Substitutions in a helical minibinder against the molecular chaperone DnaJ

Target, DnaJ from Pseudomonadota (possibly a single domain): MTLARDHYATLGVAPNATPELIKAAYRKKATQYHPDKNPSPDAAARFREVQEAYEVVSNPERRKAYDDYRQRSLIDDPLAVAREISAKYIQEIMN

Starting binder, 86 residues: SKLKKLKRKIKKAKKFLKFLKQLLKEVERIIKALEKEASSSEDSEVIEKKIKKFKEAREFLEEQKKKVKKLIKKFEEEVEEVEEEQ

Predicted starting complex, target first:
């Protein structure tokens, strides 16, 4: 799991999203990319990404550790982080 | 349908815009914190270099925000065109 892969962008939620919004976003995306309903190779990869993102941000302890690590990575190389996250969101819009 | 797909794109783009605004607030907060540190530290050259990197990121994110706003407007115009063809 790399920090350059933003979990909030994967779920399509803001970083300050409530646990309820995170859960709702997960269910929607998991259904959308579920292999039974969407057999494309891209859907399988996105389904795994959605699962990984939810595993991290649904648990309060893991979410805090992730948020702290995001903040530290932003400090180290802010432009790289900004570019990676933006590219992920743009990919989601165009897909 | 084409209309449903366009409306979904608008929703996703608006979520991205909210994220960009939130990230810009965080970057601005960090810049301000670094500027305070620079004014009270003898290692200001290292801190100033970090400030420059964050200002570059701010500039990139501001550009992305402008692009997403234009994209939302474009999609909303496309929705109107589809609805007027009825």

The site is a largely nonpolar helical surface of the target, running from about Gln71 to Met94. Beside it lie the target's Gly12 to Asn16 loop and its positively charged Lys28 and Lys29. The binder meets this site with two helices: helix 1 faces the region around target Tyr89 and Ile93, while helix 2 runs along the surface from Leu74 to Met94.

All structures and binding effects described here are model predictions, not experimental findings. Substitutions always refer to the binder. Each candidate is made from, and compared with, the best design so far, called the reference.

Candidate 1. Our calculations indicate that Ala57Phe strongly disfavors complex formation. Ala57, on helix 2, rests against target Pro78, and with Phe in its place the binder has no reliable modelled pose. The likely reason is that the two proteins sit close here, with room for a methyl group but not a ring. The starting design remains the reference.

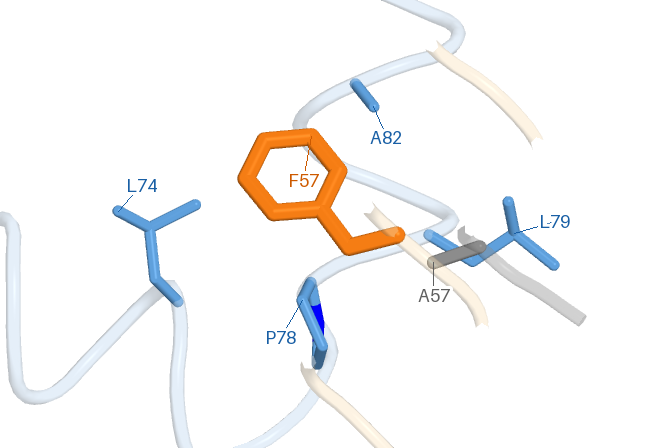
Ala57Phe near target Leu74, Pro78, Leu79 and Ala82, with the old side chain gray, the new one orange and target residues blue, as in all close-ups. The close-ups each come from a single predicted structure, whose polar contacts are dashed; the text follows the consensus of the predictions, so the two can differ.

Candidate 2. Introducing Ala13Pro + Phe75Trp leaves predicted affinity about unchanged. On helix 1, Pro13 touches target Ile93 just as Ala did, although proline usually strains a helix. On helix 2, Phe75 lies against the same Ile93, whereas the larger Trp only grazes it. The separate effects are unknown, and neither substitution is kept.

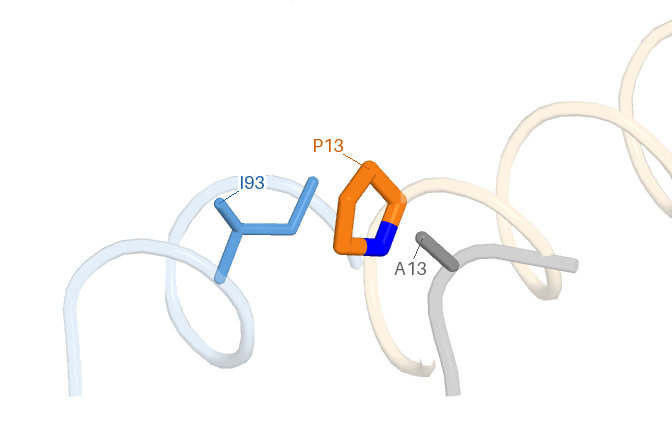
Ala13Pro beside target Ile93.

Candidate 3. The Lys12Met + Phe19Val variant is predicted to bind more tightly than the reference. On helix 1, Lys12 touches target Ile93 and hydrogen-bonds to the Glu92 backbone, but sits near the like charge of target Lys29. Met gives up that bond, removes the charge and lies against Gly12, Tyr89, Glu92 and Ile93. Further along the helix, Val19 keeps Phe's contact with target Tyr89 and exchanges Pro15 and Ile85 for Ala14. Binder Leu23 now reaches Ile85, while binder Phe54 loses Leu74.

Less repulsion and a closer nonpolar fit plausibly contribute, but neither substitution can be credited alone. Both are carried forward in the new reference.

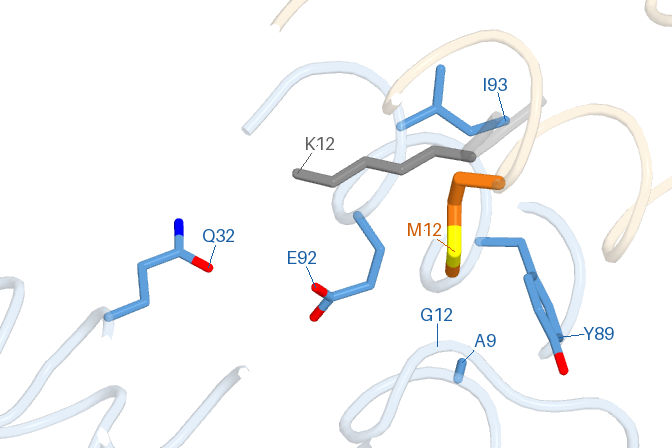
Lys12Met among target Gly12, Tyr89, Glu92 and Ile93.

Candidate 4. In silico, Phe60Tyr should have little effect on affinity. Either ring lies on helix 2 against target Leu79, Ala82, Arg83 and Ser86, and the added hydroxyl finds no hydrogen-bond partner on the target. Binder Lys15 gains a contact with target Gly12, to no evident benefit. Phe60 stays.

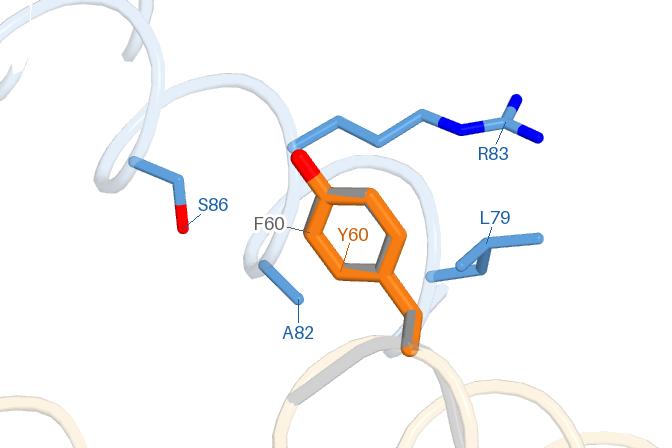
Phe60Tyr against target Leu79, Ala82, Arg83 and Ser86.

Candidate 5. Our calculations indicate that Met12Asn + Val19Phe disfavors complex formation. Asn12 hydrogen-bonds to the backbone of target Glu92 and still touches Ile93, but loses Met's packing against Gly12 and Tyr89. Phe19 returns to target Pro15 and Ile85. Binder Leu23 and Gln64 lose target Ile85 and Ser86 respectively, while binder Lys53 and Phe54 regain Pro78 and Leu74.

Since Asn is uncharged, this suggests that removing the Lys12 charge is not the whole explanation for candidate 3. The decline could come from either position, and both substitutions are dropped.

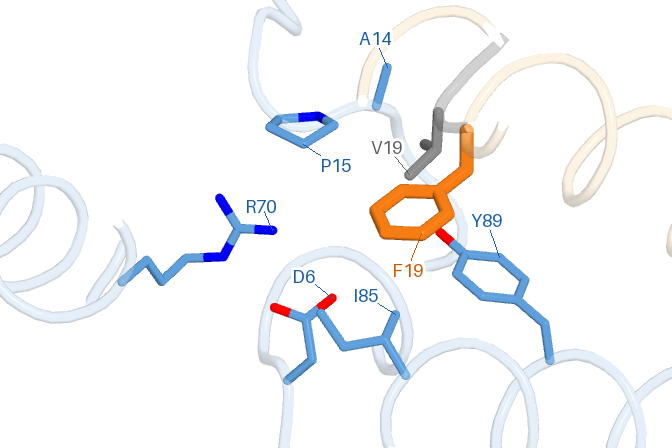
Val19Phe near target Ala14, Pro15, Ile85 and Tyr89.

Candidate 6. Introducing Met12Leu leaves modelled affinity essentially as it is. Leu covers the same target residues as Met: Gly12, Tyr89, Glu92 and Ile93. Nearby, binder Arg8 gains a hydrogen bond to the Glu92 backbone and binder Ala13 loses Ile93. A nonpolar side chain of about this size seems sufficient, with no particular need for sulfur. Met12 is retained.

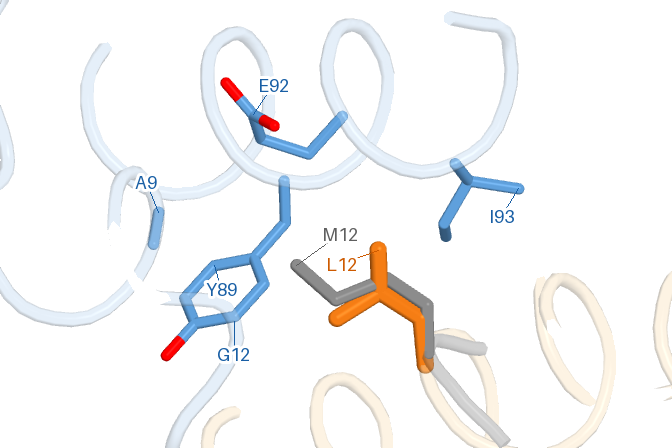
Met12Leu among target Gly12, Tyr89, Glu92 and Ile93.

Candidate 7. The Leu20Tyr variant is predicted to bind far less tightly than the reference. Leu20, on helix 1, only brushes target Ser86, whereas Tyr hydrogen-bonds to it and lies against Tyr89. The neighbors rearrange, however: binder Met12 loses target Tyr89, and binder Phe16 loses Ser86 while picking up Glu92. The bulky ring probably disturbs existing packing by more than its own contacts repay. Leu20 stays.

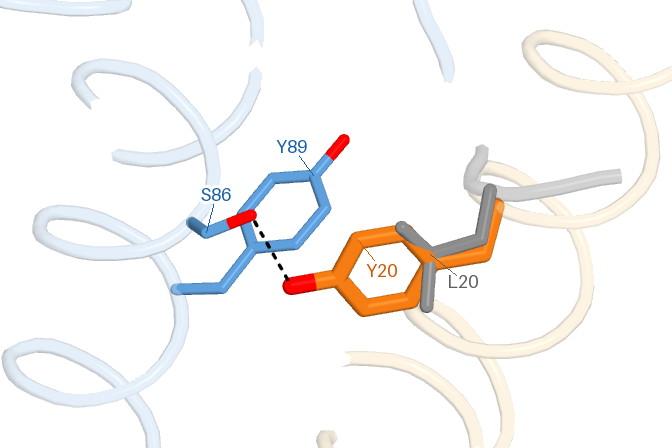
Leu20Tyr beside target Ser86 and Tyr89.

Candidate 8. In silico, Phe16Glu should lower affinity sharply. Phe16 projects from helix 1 into a mostly nonpolar patch formed by target Ser86, Tyr89, Ile90 and Ile93. With Glu there, no dependable bound arrangement emerges. Losing the ring and pushing a carboxylate into a patch with no positive partner are both likely to be costly. The substitution is discarded.

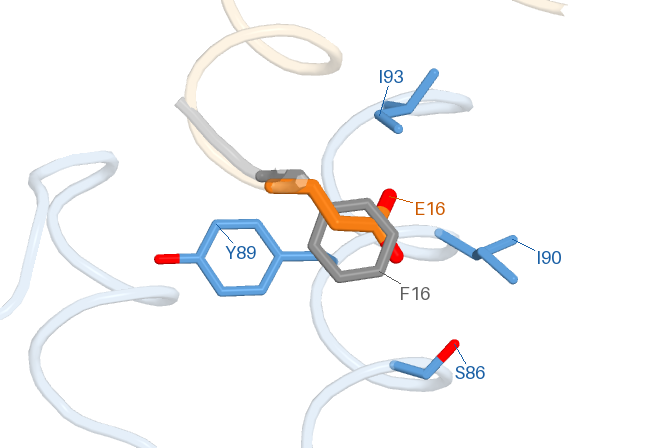
Phe16Glu at target Ser86, Tyr89, Ile90 and Ile93.

Candidate 9. Our calculations indicate that Phe60Trp disfavors complex formation. Trp meets the same target residues as Phe, namely Leu79, Ala82, Arg83 and Ser86. Elsewhere, binder Met12 and Val19 lose the target loop at Gly12 and Ala14, and binder Gln64 loses Ser86, although binder Arg8 gains a bond to the Glu92 backbone. As Tyr is tolerated here, the wider double ring may be nudging the binder out of position. Phe60 is kept.

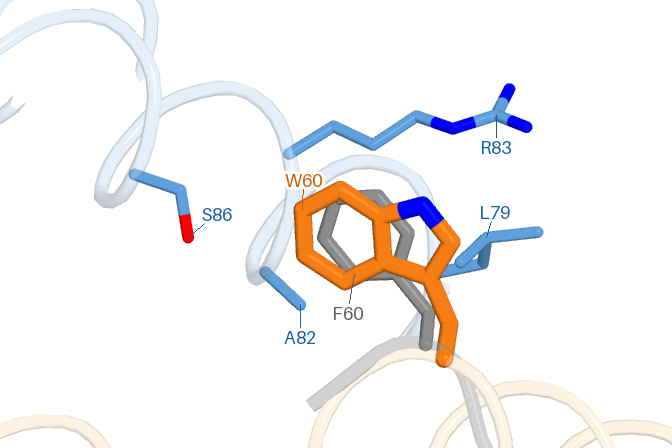
Phe60Trp against target Leu79, Ala82, Arg83 and Ser86.

Candidate 10. Introducing Lys9Arg makes little difference to predicted affinity. Lys9, early in helix 1, leans on target Ile93. Arg touches both Ile93 and Met94 and hydrogen-bonds to their backbones. Near the target's chain end, such bonds may do little more than replace bonds to water. The reference is unchanged.

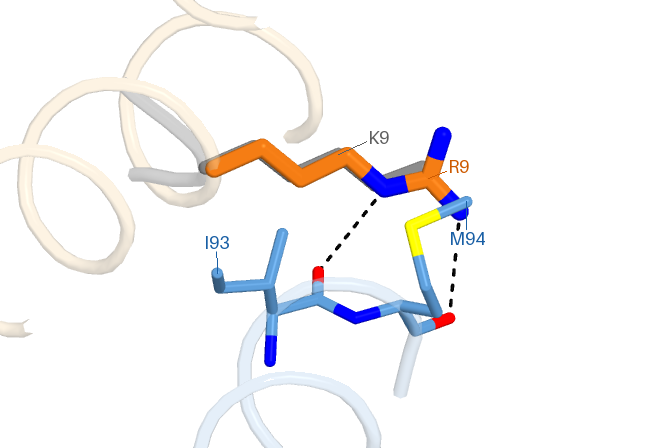
Lys9Arg beside target Ile93 and Met94.

Candidate 11. The Glu56Met variant is expected to bind about as tightly as the reference. Position 56, on helix 2, hardly reaches target Leu79 with either side chain, so the added hydrophobicity apparently has little to cover. Binder Leu71 also loses target Met94, without a clear penalty. Glu56 stays.

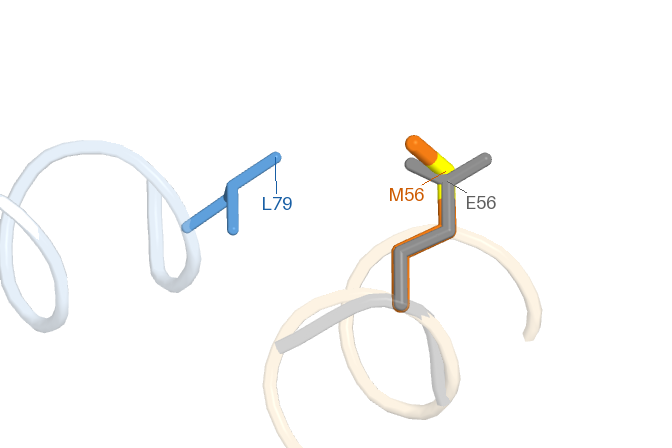
Glu56Met near target Leu79.

Candidate 12. In silico, Leu34Phe should raise affinity. Neither Leu nor Phe at this helix 1 position makes a lasting contact with the target, so direct contacts do not explain the gain. One turn away, binder Ile30 now meets target Leu74, which hints that the ring adjusts how the binder's own helices pack. Phe34 is carried forward in the new reference.

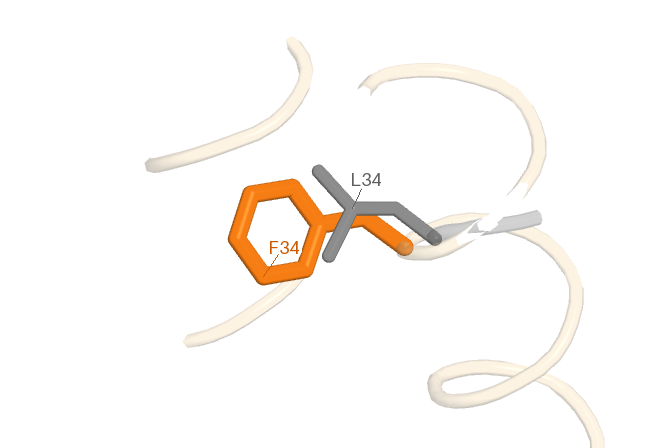
Leu34Phe, with no target residue close enough to be drawn.

Candidate 13. Our calculations indicate that Phe54Thr is roughly neutral toward complex formation. Phe54, on helix 2, spans target Leu74, Ile75 and Pro78, while the small Thr reaches only Pro78. Binder Ile30 picks up Ile75 and binder Val19 picks up Pro15, but binder Glu26 loses its hydrogen bond to target Gln71. The new packing may make up for the missing ring. Phe54 is retained.

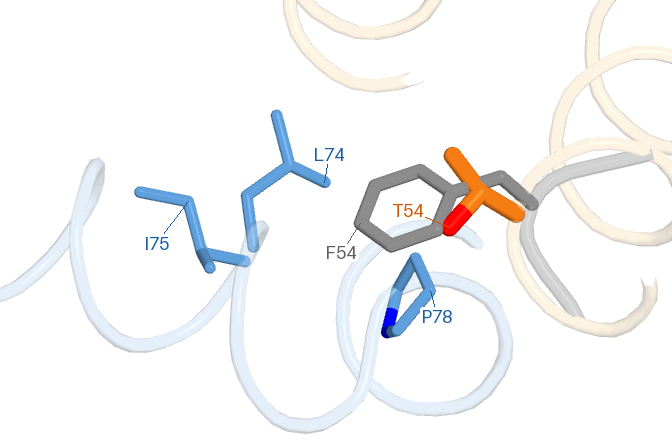
Phe54Thr near target Leu74, Ile75 and Pro78.

Candidate 14. Introducing Leu71Trp decreases predicted affinity. Leu71, on helix 2, touches target Met94, and Trp extends this to Ile90 and Ile93. Binder Lys11 also moves away from the like charge of target Lys28. Both changes look helpful, so the contacts do not account for the result, though fitting so large a ring may carry a cost. Leu71 stays.

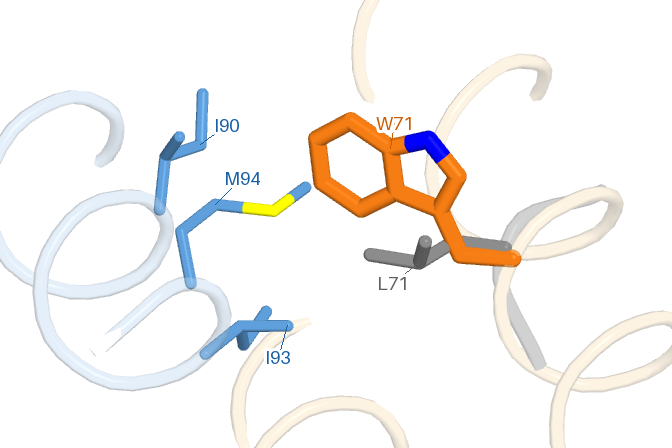
Leu71Trp near target Ile90, Ile93 and Met94, with the old binder laid onto the new pose.

Candidate 15. The Lys9Arg variant, now built on the Phe34 design, is predicted to bind about as tightly as the reference. Where Lys touches only target Ile93, Arg again packs against Ile93 and Met94 and bonds to their backbones. These extra contacts bring no clear benefit in either background, and Lys9 remains.

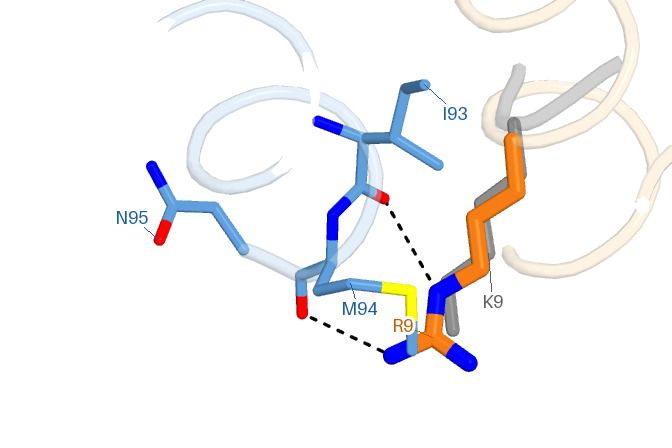
Lys9Arg beside target Ile93, Met94 and Asn95.

Candidate 16. In silico, Lys15Thr should raise affinity substantially. Lys15, on helix 1, only skims Gly12 and Val13 of the target loop, whereas Thr settles against Val13. A short, branched side chain with a methyl group plausibly fits this loop better than a long, mobile, charged one. Removing a charge from a lysine-rich helix may also help. Thr15 is carried forward in the new reference.

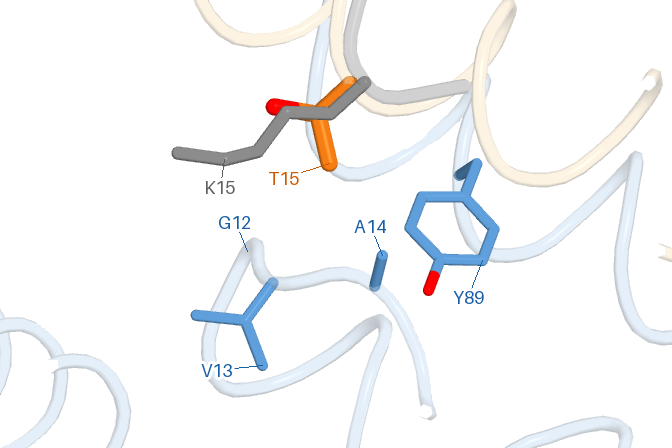
Lys15Thr near target Gly12, Val13, Ala14 and Tyr89.

Candidate 17. Our calculations indicate that Lys9Glu is about neutral toward complex formation. Glu reverses the charge and reduces Lys's packing on target Ile93 to a glancing touch. With Lys, Arg and Glu all faring similarly, position 9 appears to be peripheral. The substitution is not kept.

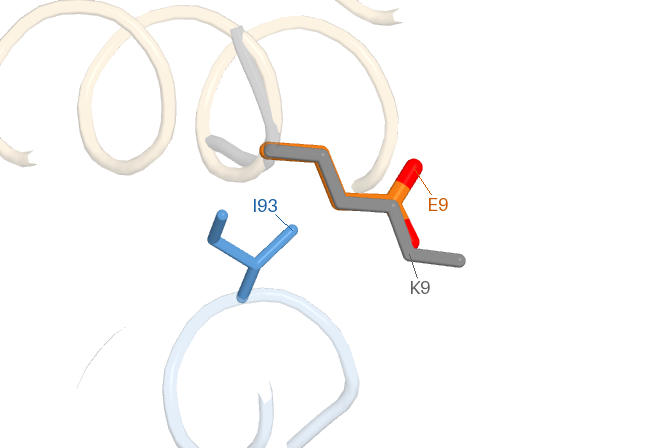
Lys9Glu beside target Ile93.

The best design overall is candidate 16, which carries Lys12Met + Lys15Thr + Phe19Val + Leu34Phe. It is predicted to bind far more tightly than the starting binder, and its interface is modelled with confidence.

Final sequence: SKLKKLKRKIKMAKTFLKVLKQLLKEVERIIKAFEKEASSSEDSEVIEKKIKKFKEAREFLEEQKKKVKKLIKKFEEEVEEVEEEQ

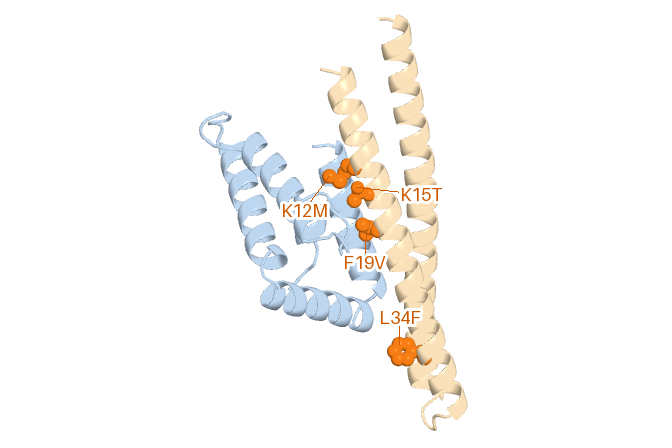
The final complex, with the target pale blue, the binder pale orange and the side chains that differ from the start as orange spheres.

Against this target, the predictions favor a closely fitted, mostly nonpolar binder face. Binder Phe16 fills the patch at target Ser86, Tyr89, Ile90 and Ile93. A single aromatic ring at binder position 60, Phe or Tyr, covers the stretch from Leu79 to Ser86, and the small Ala57 suits the close approach to Pro78.

Along the target's Gly12 to Asn16 loop, the predictions favor uncharged side chains of modest size: Thr at binder position 15, and Met or Leu at 12 together with Val at 19. Phe34 seems to help indirectly. Binder positions 9, 54 and 56 tolerate the alternatives tried.

The changes to avoid, by these predictions, are an acidic residue at binder position 16 and added bulk in the form of Tyr20, Phe57, Trp60 or Trp71. Extra hydrogen bonds alone bring no predicted gain here, and new contacts should be weighed against the packing they displace.